# Fitting a nanobody to a thymidine kinase

How does a binder grip a surface where greasy and charged side chains lie side by side? It has to cover the nonpolar ones without stranding a charge away from water. That is the problem on this thymidine kinase from an unclassified Flavobacteriales bacterium. Every structure here is modelled, and every verdict on binding is a prediction rather than a measurement.

Target: MLGRIEVITGCMFSGKSTELLRRLHDVDNKFILLKPMLDIRYSLDEVITHSGEKKSAFVVNNVSEIFNKVNNIKIIGIDEAQFFSHSIIEDCLKLKKLGCTVIIAGLNKDYLNEEFKSVYGLIDIADSTTKLYAICNRCKKPASRSHRLSNETSKIFLGHKDSYEPLCKKCYENVK

Starting nanobody: EVQLVESGGGLVQAGGSLRLSCVASGIILKYHLLAWYRQPPGNERDWVATIKDSILAYADSVKGRFTVSRDNAKNTLYLQMNSLEPEDTATYYCWDSHKDIWGQGTLVTVSS

The predicted pose of the binder on its target:
Amino acid sequence: MLGRIEVITGCMFSGKSTELLRRLHDVDNKFILLKPMLDIRYSLDEVITHSGEKKSAFVVNNVSEIFNKVNNIKIIGIDEAQFFSHSIIEDCLKLKKLGCTVIIAGLNKDYLNEEFKSVYGLIDIADSTTKLYAICNRCKKPASRSHRLSNETSKIFLGHKDSYEPLCKKCYENVK
Amino acid sequence: EVQLVESGGGLVQAGGSLRLSCVASGIILKYHLLAWYRQPPGNERDWVATIKDSILAYADSVKGRFTVSRDNAKNTLYLQMNSLEPEDTATYYCWDSHKDIWGQGTLVTVSS
């Protein structure tokens, strides 16, 4: 029996990790939760819910590292999907073929409003996609942009949520 | 089929009150970022209010007069509009961010 793939996307502060944990909790307490090992200083071995609830996560380089665990547990959560390599797309298809429900949270665009291609590839193969919004830090309208407050120009700037603010499209264009 | 249906609009004199409802079917609104927008005649759709969990936000033009709320048991979003002014005349829409869907709108006309 085929599983399914669900994608939760949106800008920073839109609540992607909270929604991921909510869906995993609603299905069963028996699930595998993955986070990417992009930078050990930033990697947490827990994901904290909106209500303050904590869940352990496997920190992995590739989703394929857990393929030997899915005989017993068929519910897979993946957080921060934008930080995985493009192989995540095929890995999730394999999990679906093995009957897994795969629920994925990932940032779709960086601070320049440019795509994270791995997340867009996941959206293309997903059985459902949910786009979350934050509240614009400046005008309080629904926000879909991640604005970087620092002068750092790399596509990925780990470790500091306070270096970002969510903005609506209009406010984002005004500060570029 | 997923639908949002607004109701509660109508004609009211300046200074009056109205309560708008937005009832959802086919989805559960709990946990969603929800918003009210309005479109005055001949103008663009303007943001009015947002509710996300315990966070409420309002446009400056309606602060202190309008209150957004949600009844999860009835799967309904509300907008309480007090001290209405003629400038509040518009078609009011509810929006669910998770499904990116809008209701059909409910017309509010405030006479002077």
């Amino acid at each position: 029996m085929l599983g399914r793939i669900e994608v939760i996307t949106g800008c920073m502060f839109s609540g992607k990790s909270t929604e991921l944990l909510r869906r995993l909790h609603d299905v069963d307490n028996k699930f595998i939760l993955l986070k990417p090992m992009l930078d050990i200083r930033y990697s947490l071995d827990e994901v904290i819910t909106h209500s303050g609830e904590k869940k352990s996560a496997f920190v992995v380089n590739n989703v394929s590292e857990i393929f030997n665990k899915v005989n017993n547990i068929k519910i897979i959560g993946i957080d921060e999907a934008q930080f995985f390599s493009h192989s995540i797309i095929e890995d999730c298809l394999k999990l679906k073929k093995l009957g897994c429900t795969v629920i994925i949270a990932g940032l779709n665009k960086d601070y320049l409003n440019e795509e994270f291609k791995s997340v867009y590839g996941l959206i293309d193969i997903a059985d459902s996609t949910t786009k979350l919004y934050a509240i614009c830090n400046r005008c309080k309208k629904p926000a879909s942009r991640s604005h970087r407050l620092s002068n750092e120009t790399s596509k990925i700037f780990l470790g500091h949520k306070d270096s970002y603010e969510p903005l609506c499209k209009k406010c984002y264009e005004n500060v570029k | 089929e997923v639908q949002l249906v607004e109701s509660g609009g109508g004609l009211v004199q300046a200074g009056g009150s109205l309560r708008l409802s937005c009832v959802a079917s086919g989805i559960i609104l709990k946990y969603h970022l929800l918003a009210w927008y309005r479109q005055p005649p001949g103008n663009e759709r303007d943001w009015v209010a947002t509710i996300k969990d315990s966070i409420l936000a309002y446009a400056d033009s309606v602060k202190g007069r309008f209150t957004v709320s949600r009844d999860n048991a009835k799967n309904t979003l509300y907008l309480q509009m007090n001290s209405l002014e003629p400038e509040d005349t518009a078609t009011y829409y509810c929006w669910d961010s998770h499904k990116d869907i809008w209701g059909q709108g409910t017309l509010v006309t405030v006479s002077s």

Numbering runs sequentially along each chain, with no antibody scheme. The target offers strand residues L132, Y133 and I135, with P142 nearby, bordered by charged E19, R22, K140 and K141. Each step mutates the parent, meaning the best nanobody so far.

## A57Y

In CDR2, A57 touches target K140. Is A57Y likely to strengthen binding?

Result: Yes, likely, and this becomes the parent. Y57 reaches both I135 and K140, though binder T50 and I55 loosen from I135, and L33 from P142. The ring probably covers isoleucine and the lysine's hydrocarbon stem as a methyl cannot.

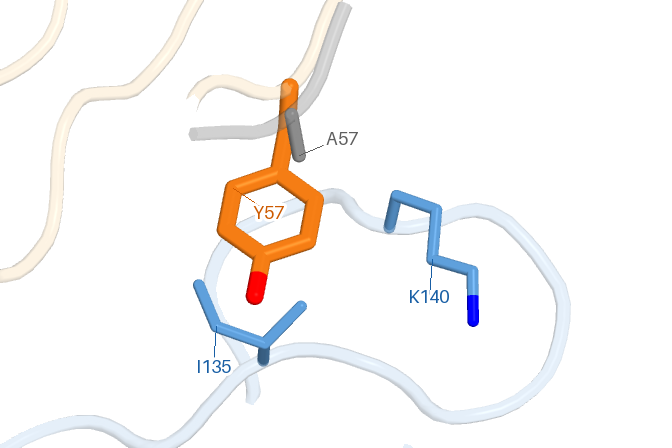
A57Y beside target I135 and K140, with the old side chain gray, the new one orange and target residues blue. In every panel, a dashed line is a polar contact in that particular model; the text follows the consensus of the predictions, so the two can differ.

## Y57Q/H98L

Y57 lies against target I135 and K140, and H98, in CDR3, against T130 and L132. What is the verdict on Y57Q/H98L?

Result: Unfavorable, with far weaker predicted binding. No reliable pose emerges. Both positions lose a ring, and either loss could be responsible.

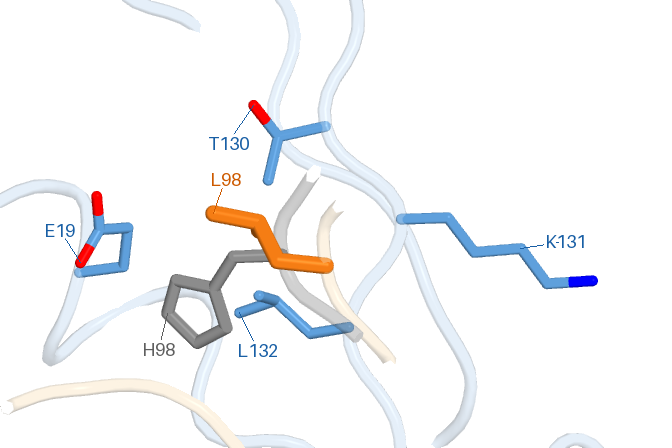
H98L near target E19, T130 and L132.

## L33I/W95E

L33, in CDR1, meets target Y133, while W95, in CDR3, covers Y133 and P142. Would L33I/W95E bind any differently?

Result: Yes, far more weakly by prediction, with no dependable placement. A carboxylate seems ill suited to this nonpolar patch, though isoleucine may share the blame.

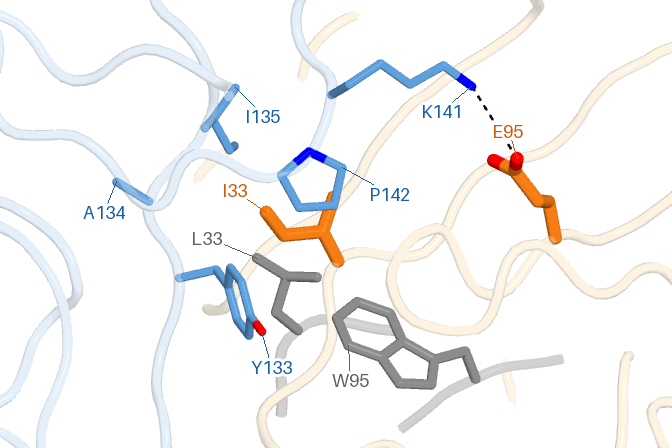
L33I/W95E around target Y133 and P142.

## Y57V

Y57 spans target I135 and K140. Does Y57V help or hurt?

Result: It is predicted to hurt. V57 keeps K140 but loses I135. Binder L33 and I55 regain their contacts, while W47 leaves P142 and K52 leaves I135. Valine, like alanine, is probably too short, so being hydrophobic is not enough.

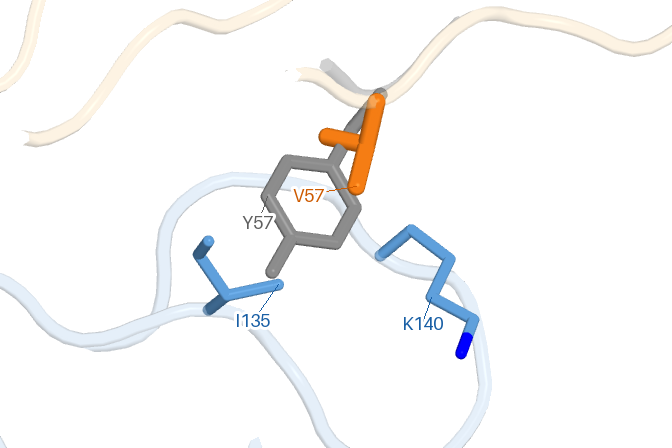
Y57V beside target I135 and K140.

## L33I/Y57W/S97T

L33 and CDR3's S97 touch target Y133, and Y57 touches I135 and K140. How does L33I/Y57W/S97T compare with the parent?

Result: It probably underperforms badly. The model cannot place it with confidence. Added branching or the bulkier ring might disturb the fit.

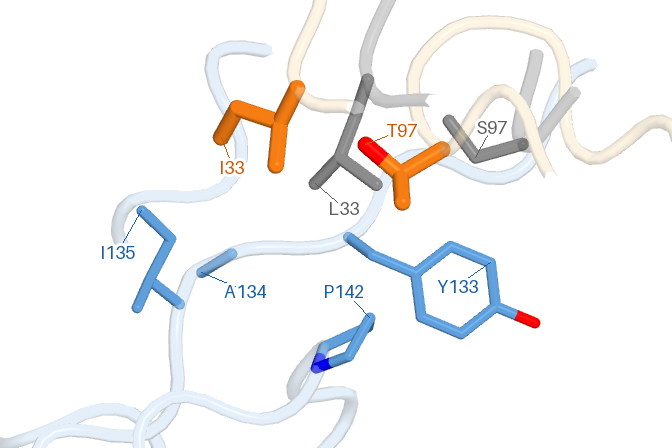
L33I and S97T near target Y133 and P142.

## K52W/S97Y/H98I

K52, in CDR2, hydrogen-bonds to the backbone of target Y133 and touches I135. S97 meets Y133, and H98 meets T130 and L132. Does K52W/S97Y/H98I make a better binder?

Result: No, a much worse one is predicted, with no settled pose. Tryptophan is unlikely to reproduce lysine's backbone bond, but three mutations obscure the cause.

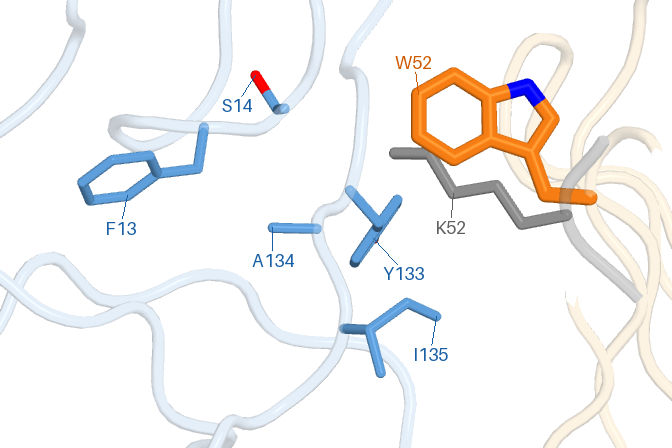
K52W, laid onto the parent's pose, near target S14, Y133 and I135.

## T50W/H98M

T50, in CDR2, only grazes target I135 and P142, while H98 rests on T130 and L132. Is T50W/H98M likely to strengthen binding?

Result: No, it probably weakens it greatly. The pose becomes uncertain. A light contact need not mean room for tryptophan, and losing histidine may also matter.

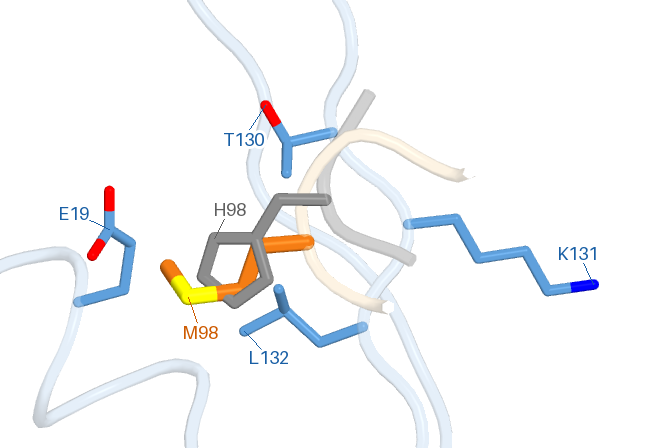
H98M near target E19, T130 and L132.

## L33P/T50M

L33 contacts target Y133, and T50 brushes I135 and P142. What is the verdict on L33P/T50M?

Result: Unfavorable, with much weaker binding expected and no trustworthy pose. Proline could distort the backbone, or methionine could crowd its neighbors.

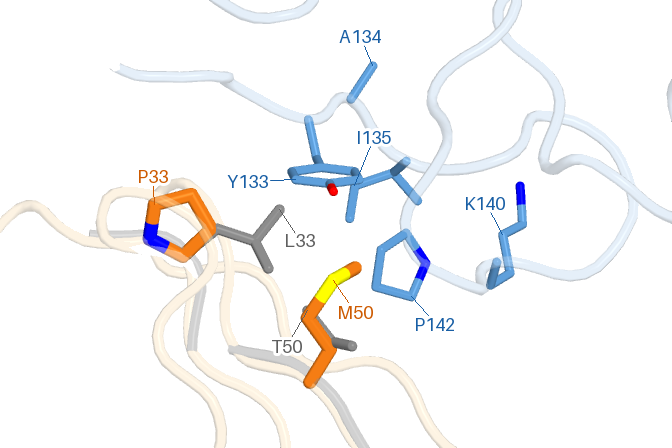
L33P/T50M, laid onto the parent's pose, near target Y133, I135 and P142.

## L33M/W95F/S97I

L33, W95 and S97 all touch target Y133, and W95 also reaches P142. Would L33M/W95F/S97I bind any differently?

Result: Yes, far more weakly in the model, which finds no convincing pose. Reshaping three neighbors together may spoil their joint fit around the tyrosine.

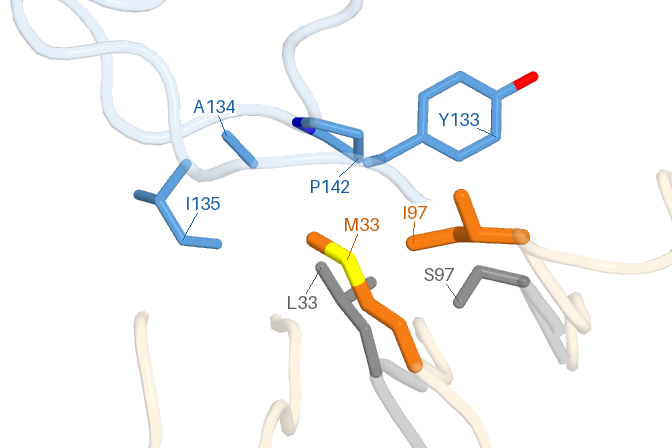
L33M and S97I around target Y133 and P142.

## L33M/H98Y

L33 sits against target Y133, and H98 against T130 and L132. Does L33M/H98Y help or hurt?

Result: It is predicted to help greatly, and gives the new parent. M33 adds P142 to its Y133 contact. Y98 keeps T130 and L132 while also touching and hydrogen-bonding to E19. Longer reach plausibly helps at both positions, though neither mutation is tested alone.

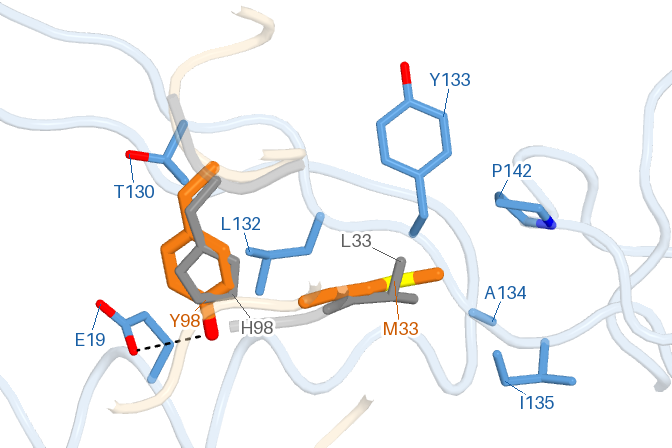
L33M/H98Y with target E19, T130, L132, Y133 and P142.

## Y31K/W95Y/Y98H

Y31, in CDR1, leans on target R22. W95 covers Y133 and P142, and Y98 engages E19, T130 and L132. How does Y31K/W95Y/Y98H compare with the parent?

Result: It probably falls far short, and no credible pose remains. Lysine may repel R22, and two smaller rings may cover less surface.

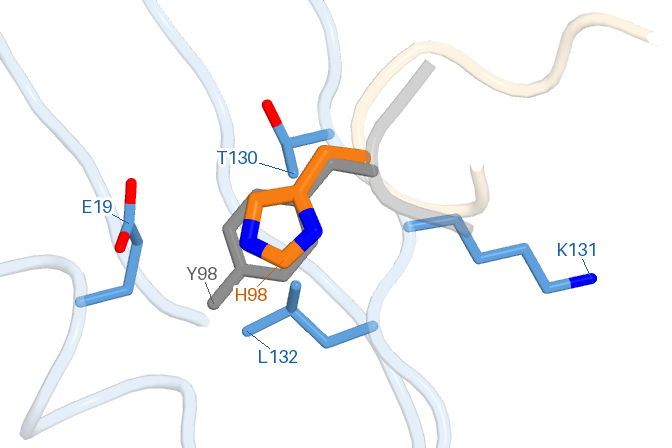
Y98H near target E19, T130 and L132.

## I28T/S54G/S97T

I28, in CDR1, and S54, in CDR2, make no lasting target contact, while S97 touches Y133. Does I28T/S54G/S97T make a better binder?

Result: Yes, by prediction, and it becomes the parent. T28 and G54 stay clear of the target, T97 keeps Y133, and Y98 loses its hydrogen bond to E19. The contacts do not explain the gain.

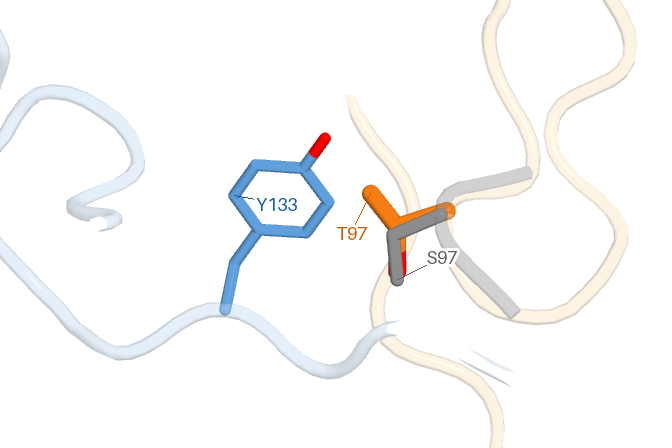
S97T beside target Y133.

## Y31L/T97V

Y31 rests on target R22, and T97 on Y133. Is Y31L/T97V likely to strengthen binding?

Result: No, it probably weakens it sharply. L31 scarcely reaches R22, V97 still meets Y133, and Y98 slips off E19. Losing a flat ring against arginine may be costly, as may losing threonine's hydroxyl.

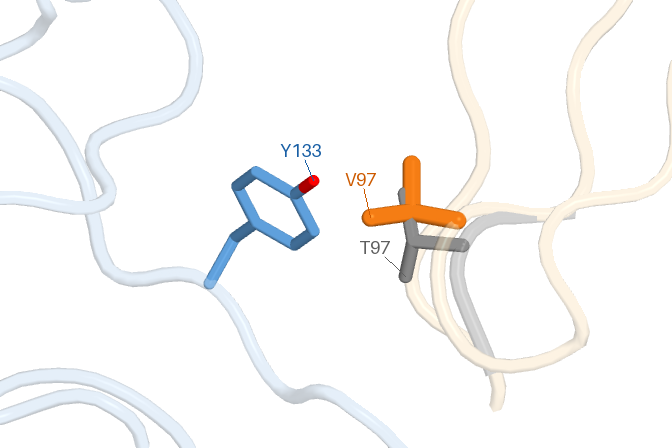
T97V beside target Y133.

## K30R/Y31H

K30, in CDR1, has no stable target contact, and Y31 meets R22. What is the verdict on K30R/Y31H?

Result: Indifferent, with no real change predicted, so the parent stays. R30 remains unengaged and H31 keeps R22, suggesting that a smaller ring can serve.

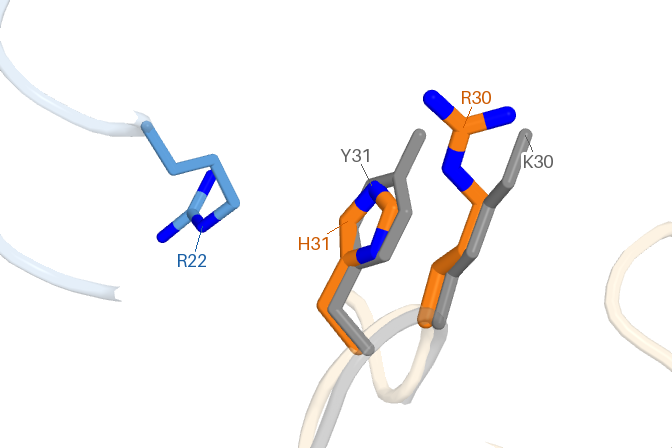
K30R/Y31H near target R22.

## M33L/K52Y/Y98R

M33 touches target Y133 and P142. K52 bonds to the backbone of S14 and Y133 and touches I135, while Y98 contacts E19, T130 and L132. Would M33L/K52Y/Y98R bind any differently?

Result: Yes, far more weakly, the model suggests, with no secure pose. Losing lysine's backbone bonds is one plausible cause among several.

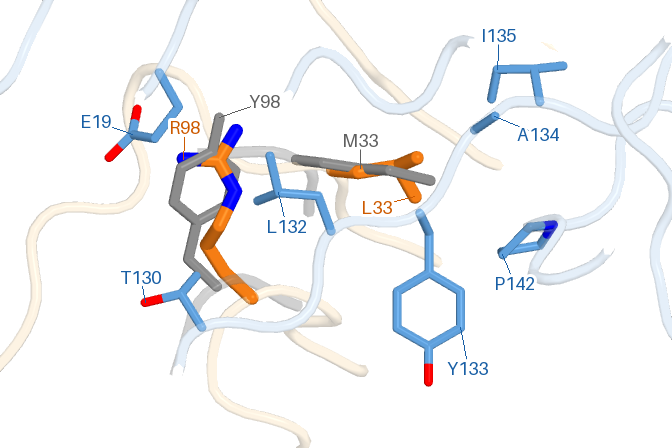
M33L and Y98R near target E19, L132, Y133 and P142.

## K30R/I55T

Neither K30 nor CDR2's I55 holds a steady target contact in this parent. Does K30R/I55T help or hurt?

Result: Neither, by prediction, and the parent is kept. Both replacements also stay off the target, which probably explains the tolerance.

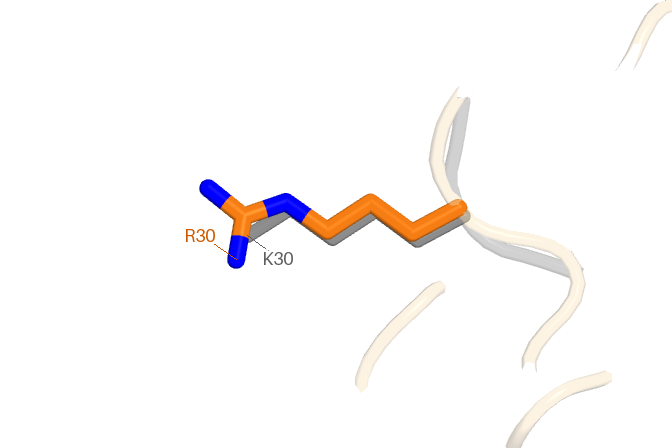
K30R, with no target residue close enough to draw.

## Y31H/I55T

Y31 lies on target R22, while I55 is unengaged. How does Y31H/I55T compare with the parent?

Result: It probably matches the parent, which stays. H31 again meets R22 and T55 makes no lasting contact, so the interface seems little disturbed.

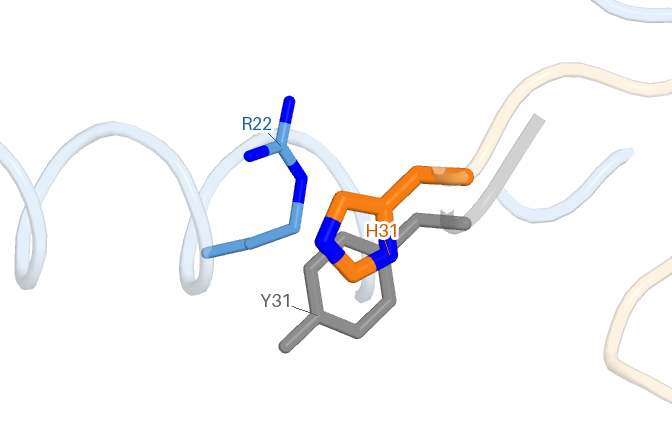
Y31H beside target R22.

## Y31H/K99D

Y31 contacts target R22, whereas K99, in CDR3, has no regular partner. Does Y31H/K99D make a better binder?

Result: No, it is predicted to be about the same, and is not carried forward. Neither H31 nor D99 holds a contact, but Y98 gains hydrogen bonds to target E19 and R23. Gains and losses may cancel.

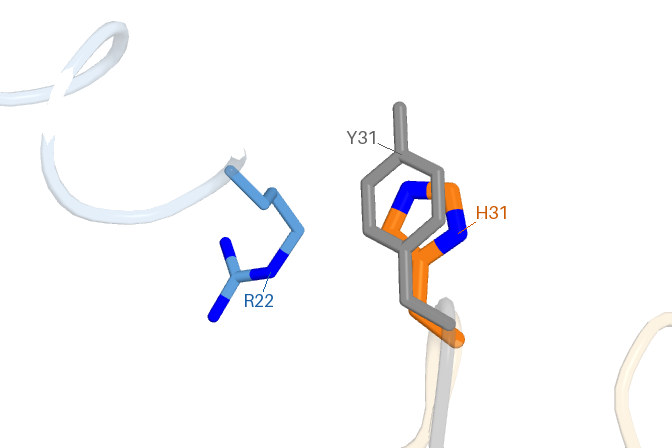
Y31H near target R22.

## What this target wants

The best design carries I28T/L33M/S54G/A57Y/S97T/H98Y. It has a confidently modelled interface and is predicted to bind far better than the start.

Final nanobody: EVQLVESGGGLVQAGGSLRLSCVASGITLKYHMLAWYRQPPGNERDWVATIKDGILYYADSVKGRFTVSRDNAKNTLYLQMNSLEPEDTATYYCWDTYKDIWGQGTLVTVSS

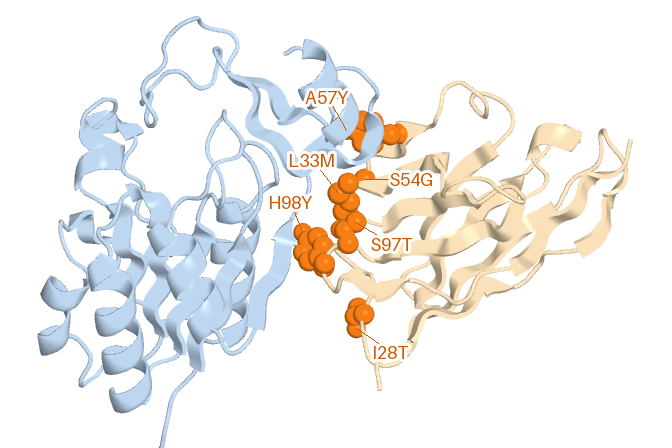
The final complex, with the target pale blue, the binder pale orange and side chains that differ from the start as orange spheres.

The predictions favor close packing around target Y133 and P142: flexible M33 and broad W95 reach both, with small, polar T97 against Y133. Binder K52 supplies hydrogen bonds to the backbone of target S14 and Y133, and framework W47 covers K140, K141 and P142.

Around this center, the predictions favor rings. Binder Y57 bridges target I135 and K140, Y98 spans E19, T130 and L132, and tyrosine or histidine at 31 faces R22. Covering surface seems to matter more at 98 than any one hydrogen bond. Binder positions 30, 55 and 99 appear tolerant of the substitutions tried.

The clearest thing to avoid is a short side chain at 57, the only position tested alone. Designs that replace K52 or W95, enlarge T50, or put a non-aromatic residue at 31 or 98 are all predicted to bind far more weakly, but each carries other mutations, so those warnings are less certain.